The target is an RND transporter from Burkholderiales.

Target sequence: MKTLHPLALAAVLLASSVGAQQAPQGGEHSSHHPPGAAAAAPQSEGEVRKVDLEQGKVTLRHGPLANLDMPAMTMVFTAADPKLLEGLKQGDKVRFTADKKDGSYFVTAIEAAK

Starting minibinder: PPPPPKKKPAKKPGGGLSEIDEELLEEFIEELIRNIRLLRALLRAGPGNRAAIRRTIKVIIILIENIIEILNP

This is the structural model for those sequences.
Amino acid sequence: MKTLHPLALAAVLLASSVGAQQAPQGGEHSSHHPPGAAAAAPQSEGEVRKVDLEQGKVTLRHGPLANLDMPAMTMVFTAADPKLLEGLKQGDKVRFTADKKDGSYFVTAIEAAK
Amino acid sequence: PPPPPKKKPAKKPGGGLSEIDEELLEEFIEELIRNIRLLRALLRAGPGNRAAIRRTIKVIIILIENIIEILNP
């Protein structure tokens, strides 16, 4: 008798949904609405310390990264697309979006802030 | 040991660390030491610092990874 045990699990999910009211959970399949969602992807501020176009990496001294619960620090990111790093130079102020994948930190969006 | 050798570090003894890499490496090491000291302080202060402890450990791990990346790109 394969009961509707999912309903019992759903009750657990409902209890957790009280705390999950902060974010819509639908539509997690890769389309993250670049419009407001890309802007809603919390952009963080930083300063370029080093650009390595050959390896597609950028070292940023950044403010807090809310999406990663990370305080301000300087760290090396890999650009998800090396073209994102074109035009950036040491000393530039930037706004960027960071993410973590496979133990590495990536910038998925970055642009000069001024 | 005198503080700043003023002169740009004459690295590149065949290793290939650039001037900025040497500066970043030094910064990462200093920050690593600072964060280890912070972690010790947070651990001694008791359990009310769980989130700060977690963030500090994350920072320490990242700093180590940054150092490794510079030294072994």

All structures and outcomes here are computed predictions, and none has been confirmed by experiment.

## Candidate 1: positions 24 and 28

With L24->Y/F28->Q, predicted binding is greatly reduced. In the starting design, these first-helix residues lie against the target's strands, L24 on R49, K50 and T59, and F28 on T74. The candidate cannot be placed reliably on the target. Crowding by tyrosine or loss of the phenyl ring could be responsible, and the starting design remains the incumbent, the best so far.

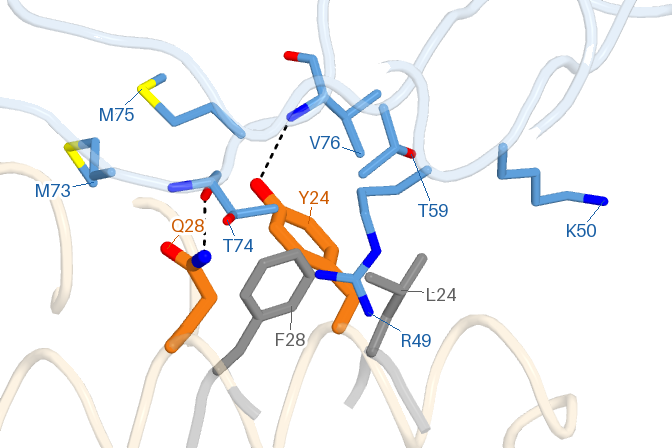
L24->Y/F28->Q, with old side chains in gray, new ones in orange, and target residues including R49, K50, T59 and T74 in blue. In every panel, a dashed line is a polar contact in that particular model; the text goes by what most predictions agree on, which may be fewer bonds.

## Candidate 2: positions 48 and 55

G48->N/R55->K leaves predicted binding essentially unchanged. Binder position 48 sits in a loop and makes no lasting contact either way. On the second helix, lysine does what R55 does, resting against target D69 and P71 and forming a salt bridge with D69. Either positive side chain seems to serve, and the incumbent stays.

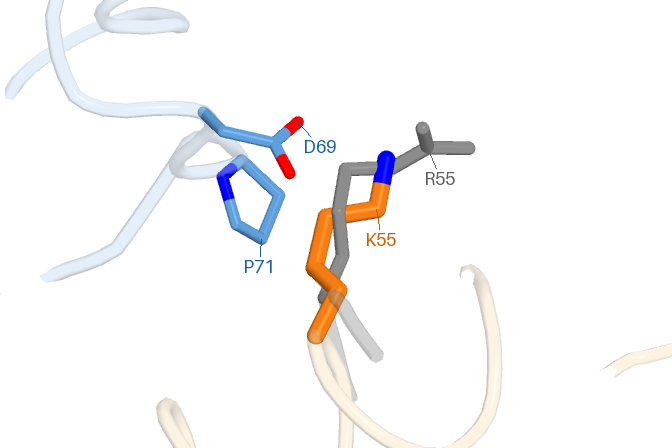
R55->K beside target D69 and P71.

## Candidate 3: positions 58 and 65

K58->S/E65->N makes no appreciable difference to the modelled interface and is not kept. Binder K58 hydrogen-bonds to the backbone of target L68 and D69, while the shorter serine loses those bonds. Position 65 has no stable partner before or after. The lysine's bonds appear dispensable, perhaps because water can replace them.

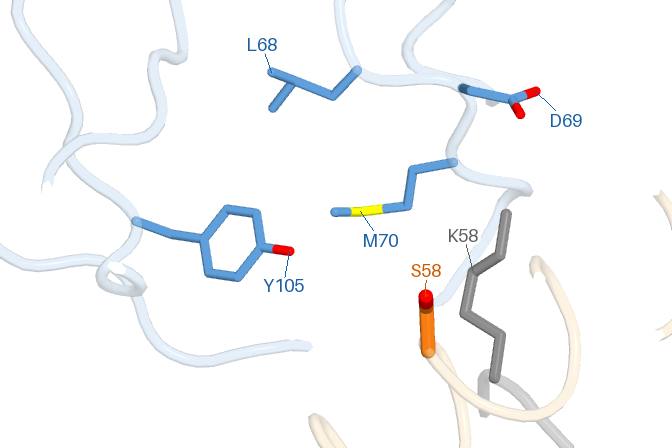
K58->S with target L68, D69, M70 and Y105.

## Candidate 4: positions 21 and 54

D21->W/R54->K is expected to hurt, so the incumbent stands. Binder D21 forms a salt bridge with target K50, and tryptophan gives this up without finding another contact. Since neither residue at 54 engages the target, the lost charge pair is the likelier cause.

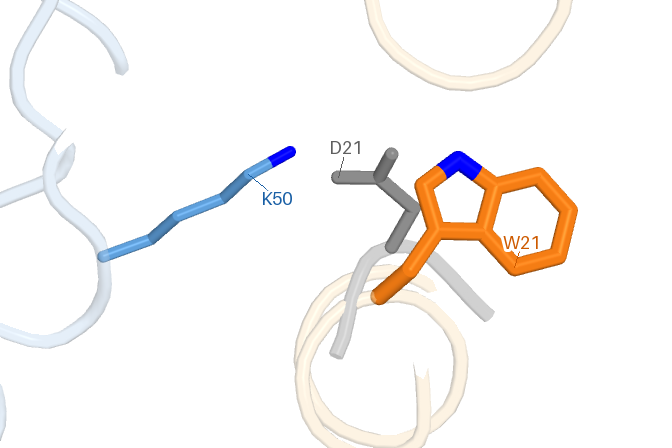
D21->W near target K50.

## Candidate 5: positions 62 and 66

The modelled interface deteriorates sharply with I62->W/N66->Y. On the incumbent's second helix, I62 nestles among target M70, M73, M75 and Y105, while N66 touches M75 and V76 and hydrogen-bonds to the backbone of T74 and V76. Neither replacement holds a contact. The binder shifts, also losing contacts with target R49, P71 and L68, which suggests that the two large rings cannot fit together.

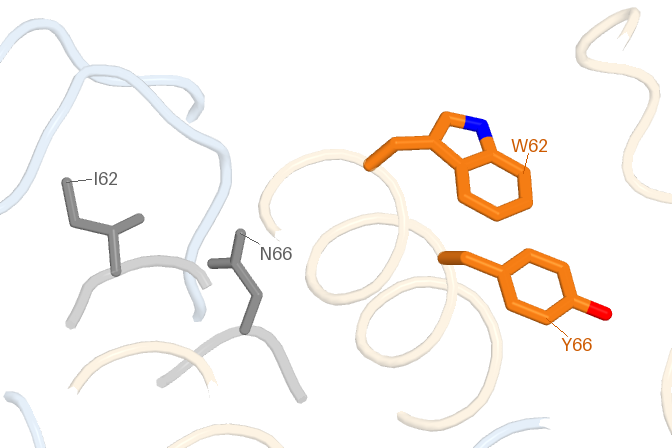
I62->W/N66->Y, with the old binder laid onto the new pose and no target residue near enough to draw.

## Candidate 6: positions 24 and 63

L24->V/L63->P strongly reduces predicted binding. The smaller valine reaches target T59 but no longer R49 or K50. Proline still touches target M73, as L63 does, but lacks the backbone NH that helps hold a helix together. Distortion might explain why binder R55 and K58 lose contacts with the target's loop, although binder E31 gains one with M73.

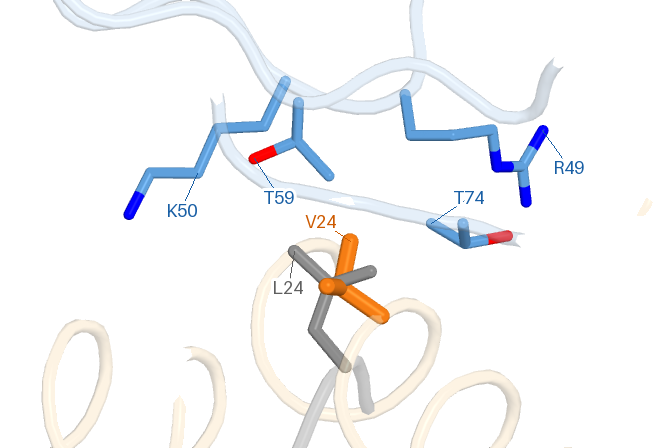
L24->V with target R49, K50, T59 and T74.

## Candidate 7: positions 62 and 73

Predicted binding is reduced by I62->M/P73->Y. Methionine keeps isoleucine's partners, and binder K58 gains a contact with target M70. At the binder's end, tyrosine loses proline's glancing touch on target Q55. These contacts do not readily explain the decline.

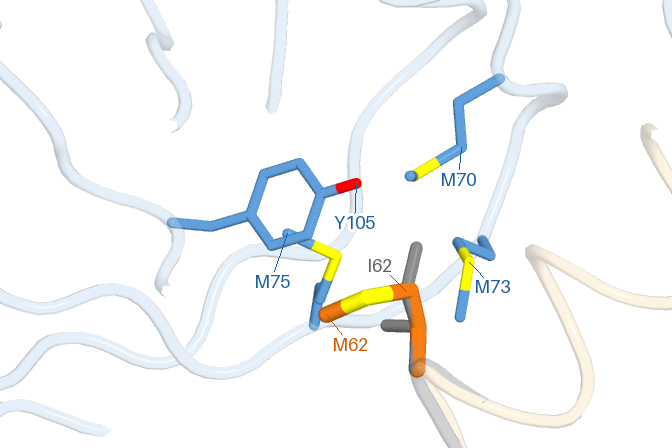
I62->M among target M70, M73, M75 and Y105, with the old binder superimposed on the new pose.

## Candidate 8: positions 20 and 28

I20->M/F28->E is expected to hurt badly. Methionine keeps the contact with target K50 and adds Q90, but glutamate only grazes T74, where the phenyl ring sat. Binder L24 also leaves target T59, and binder N66 leaves M75. Exchanging a broad nonpolar surface for a charge plausibly loosens the surrounding packing.

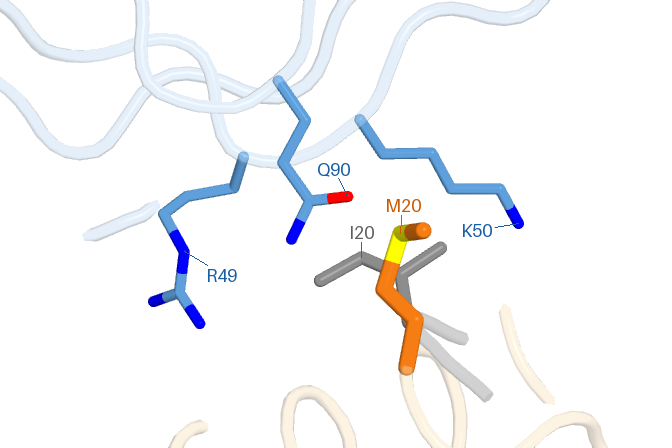
I20->M near target R49, K50 and Q90, overlaid in the new pose.

## Candidate 9: positions 62 and 66

With I62->R/N66->Y, predicted binding is about the same, and the incumbent is retained. Arginine keeps only target Y105 of isoleucine's partners. Tyrosine lies against target M75 and V76 and preserves the hydrogen bond to the V76 backbone. The binder shifts, and its E69 stops packing against target K57. Candidate 5 differs only at 62, so alongside Y66, flexible arginine is tolerated far better than tryptophan.

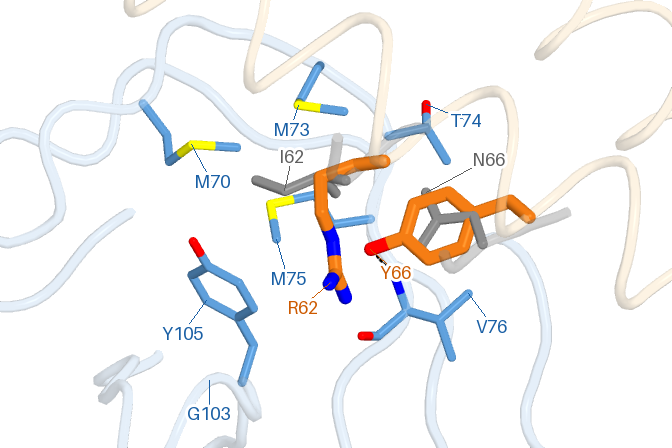
I62->R/N66->Y with target residues including M75, V76 and Y105.

## Candidate 10: positions 24 and 58

L24->W/K58->G makes the modelled interface deteriorate severely. No dependable pose remains to replace the packing of L24 on target R49, K50 and T59, or the backbone bonds of K58. Candidate 3 tolerates losing those bonds, so bulk at 24 is a suspect, though glycine may also weaken the second helix.

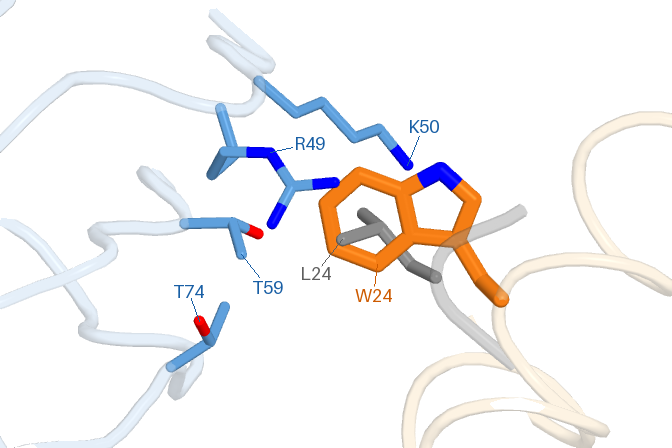
L24->W placed on the incumbent's pose, beside target R49, K50, T59 and T74.

## Candidate 11: positions 59 and 69

Predicted binding is improved by V59->L/E69->L, and this candidate becomes the incumbent. On the second helix, L59 keeps valine's contact with target P71 but not M73. L69 trades glutamate's packing and salt bridge with target K57 for packing against V76. Binder R55 loses target P71, and binder I62 loses M70. Covering nonpolar V76 may be worth more than the charge pair, but neither mutation is tested alone.

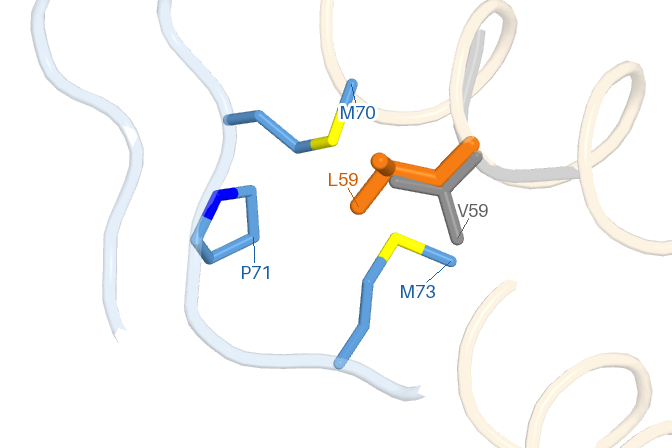
V59->L by target M70, P71 and M73, overlaid in the new pose.

## Candidate 12: positions 20 and 66

Against the new incumbent, I20->L/N66->L reduces predicted binding. L20 settles against target K50 and Q90, which I20 now only brushes, and L66 touches target M75 and V76 just as N66 does. The visible loss lies farther away, in the salt bridge from binder R55 to target D69; the local contacts offer no explanation.

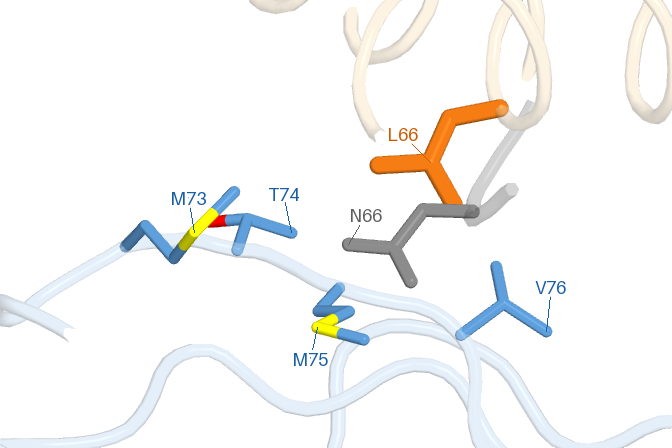
N66->L along target M73 to V76, overlaid in the new pose.

## Candidate 13: positions 27 and 28

The modelled interface deteriorates with E27->K/F28->W. Binder E27 pairs with target R49 and hydrogen-bonds to T74, whereas lysine merely skims T74. Tryptophan extends the ring's contacts from target T74 to T59 and V76 and bonds to the T74 backbone, while binder E23 takes up a salt bridge with R49. Reversing the charge near that arginine may outweigh these gains.

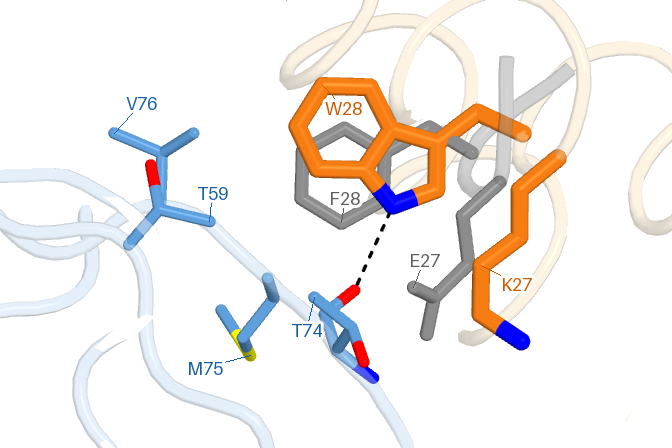
E27->K/F28->W with target T59, T74, M75 and V76, overlaid in the new pose.

## Candidate 14: positions 20 and 66

I20->E/N66->I greatly reduces predicted binding. In the incumbent, I20 lightly touches target R49, K50 and Q90, and N66 rests on M75 and V76. The candidate has no trustworthy pose to compare. Branched, nonpolar isoleucine may suit the target's strand backbone poorly, though the new charge at 20 could also matter.

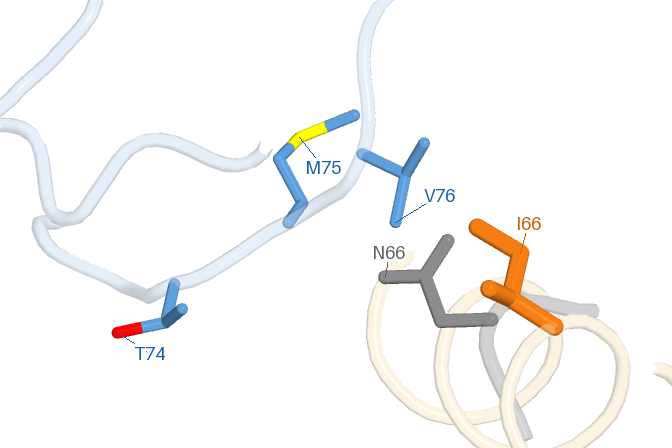
N66->I placed on the incumbent's pose, near target T74, M75 and V76.

## Candidate 15: positions 58 and 62

K58->H/I62->F is expected to hurt a great deal. Histidine gives up the backbone bonds to target L68 and D69 and scarcely reaches K100. Phenylalanine retains target M75 and Y105, and binder I20 and E23 gain contacts with target R49. A rigid ring may fit awkwardly at 62, as candidate 5 suggests, but the contacts alone do not account for so large a drop.

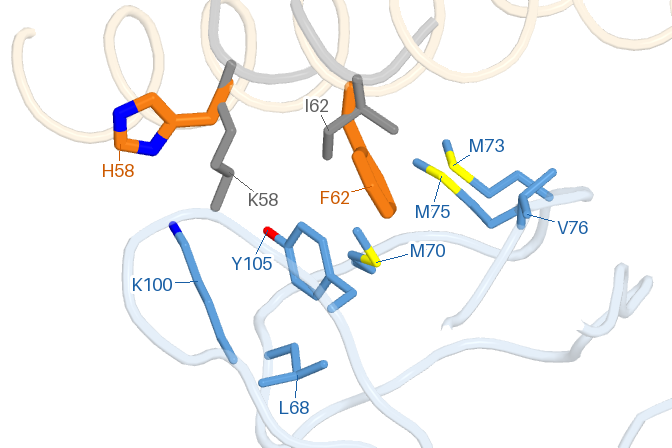
K58->H/I62->F with target residues including L68, M75, K100 and Y105.

## Candidate 16: positions 5 and 31

With P5->M/E31->Q, the modelled interface improves, and both mutations join the incumbent. Binder position 5, in a loop, has no stable contact in either form. On the first helix, previously unengaged position 31 now hydrogen-bonds to the backbone of target T74, and binder E23 gains a salt bridge with target R49. Glutamine is the likelier contributor, since its amide can donate a hydrogen bond where a carboxylate cannot.

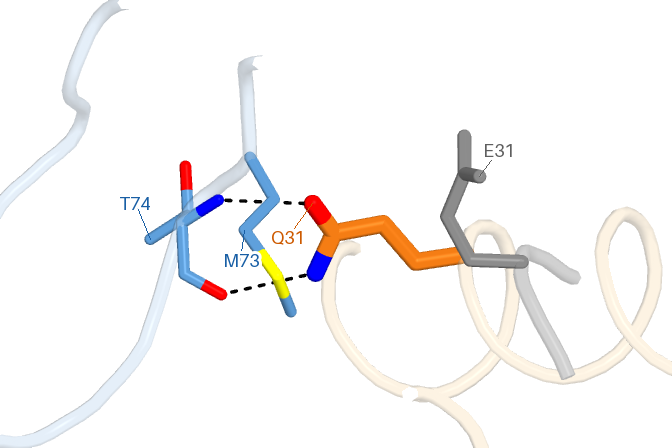
E31->Q beside target M73 and T74, overlaid in the new pose.

## Candidate 17: positions 28 and 66

Predicted binding is sharply reduced by F28->M/N66->F. The incumbent's F28 now spans target T74, M75 and V76, while methionine reaches only T74. F66 touches target M75 and V76 but cannot make asparagine's bond to the V76 backbone, and binder Q31 loses its backbone bond too. Reduced packing and unsatisfied backbone groups may both contribute.

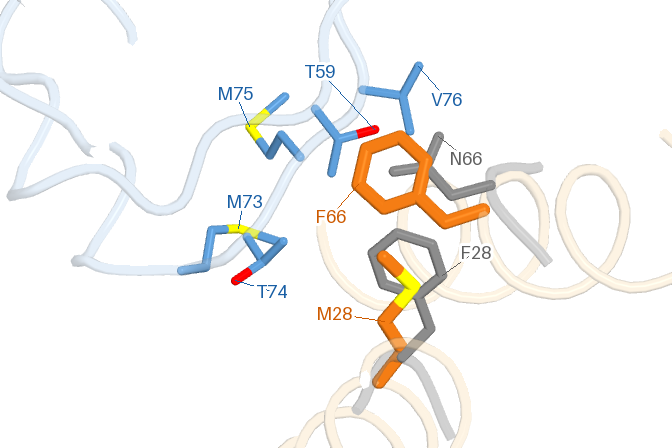
F28->M/N66->F with target T59 and M73 to V76.

## Candidate 18: positions 54 and 69

R54->G/L69->Q leaves predicted binding effectively unchanged and is not adopted. Binder position 54 still has no regular partner. Glutamine replaces leucine's packing against target K57 and V76 with a hydrogen bond to K57, so position 69 apparently need not be hydrophobic, and covering V76 is unlikely to be the whole explanation for candidate 11.

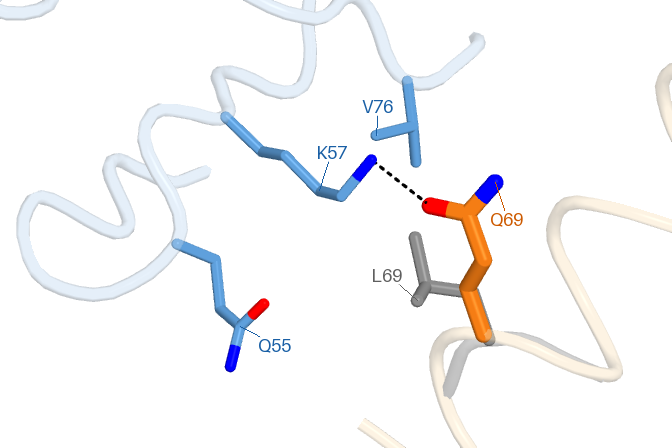
L69->Q with target Q55, K57 and V76.

## The final design and its target

The best design is candidate 16, carrying P5->M/E31->Q/V59->L/E69->L. Its predicted binding is greatly improved over the start, and its interface is modelled with confidence.

Final sequence: PPPPMKKKPAKKPGGGLSEIDEELLEEFIEQLIRNIRLLRALLRAGPGNRAAIRRTIKLIIILIENIILILNP

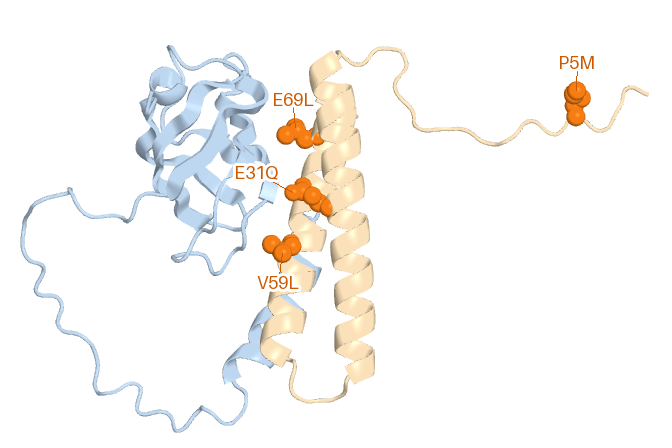
The final complex, with the target pale blue, the binder pale orange, and side chains that differ from the start as orange spheres.

The predictions favor two helices that cover the target's strands with closely fitted nonpolar side chains. Binder L24 lies on target R49, K50 and T59, F28 on T74 to V76, and I62 on M75 and Y105, with L59 on P71 and L63 on M73. They also favor hydrogen bonds to the strand backbone, supplied by the amides of binder Q31 and N66.

Around this core, the modelled charges are complementary: acidic binder residues at 21, 23 and 27 meet target K50 and R49, and arginine or lysine at 55 meets target D69. Binder position 69 does well with uncharged leucine or glutamine.

Because mutations come in pairs, the cautions are inferences. The predictions disfavor large rings at binder position 24 or 62, replacing F28, purely nonpolar side chains at 66, proline within the second helix, and removing the acids at 21 or 27.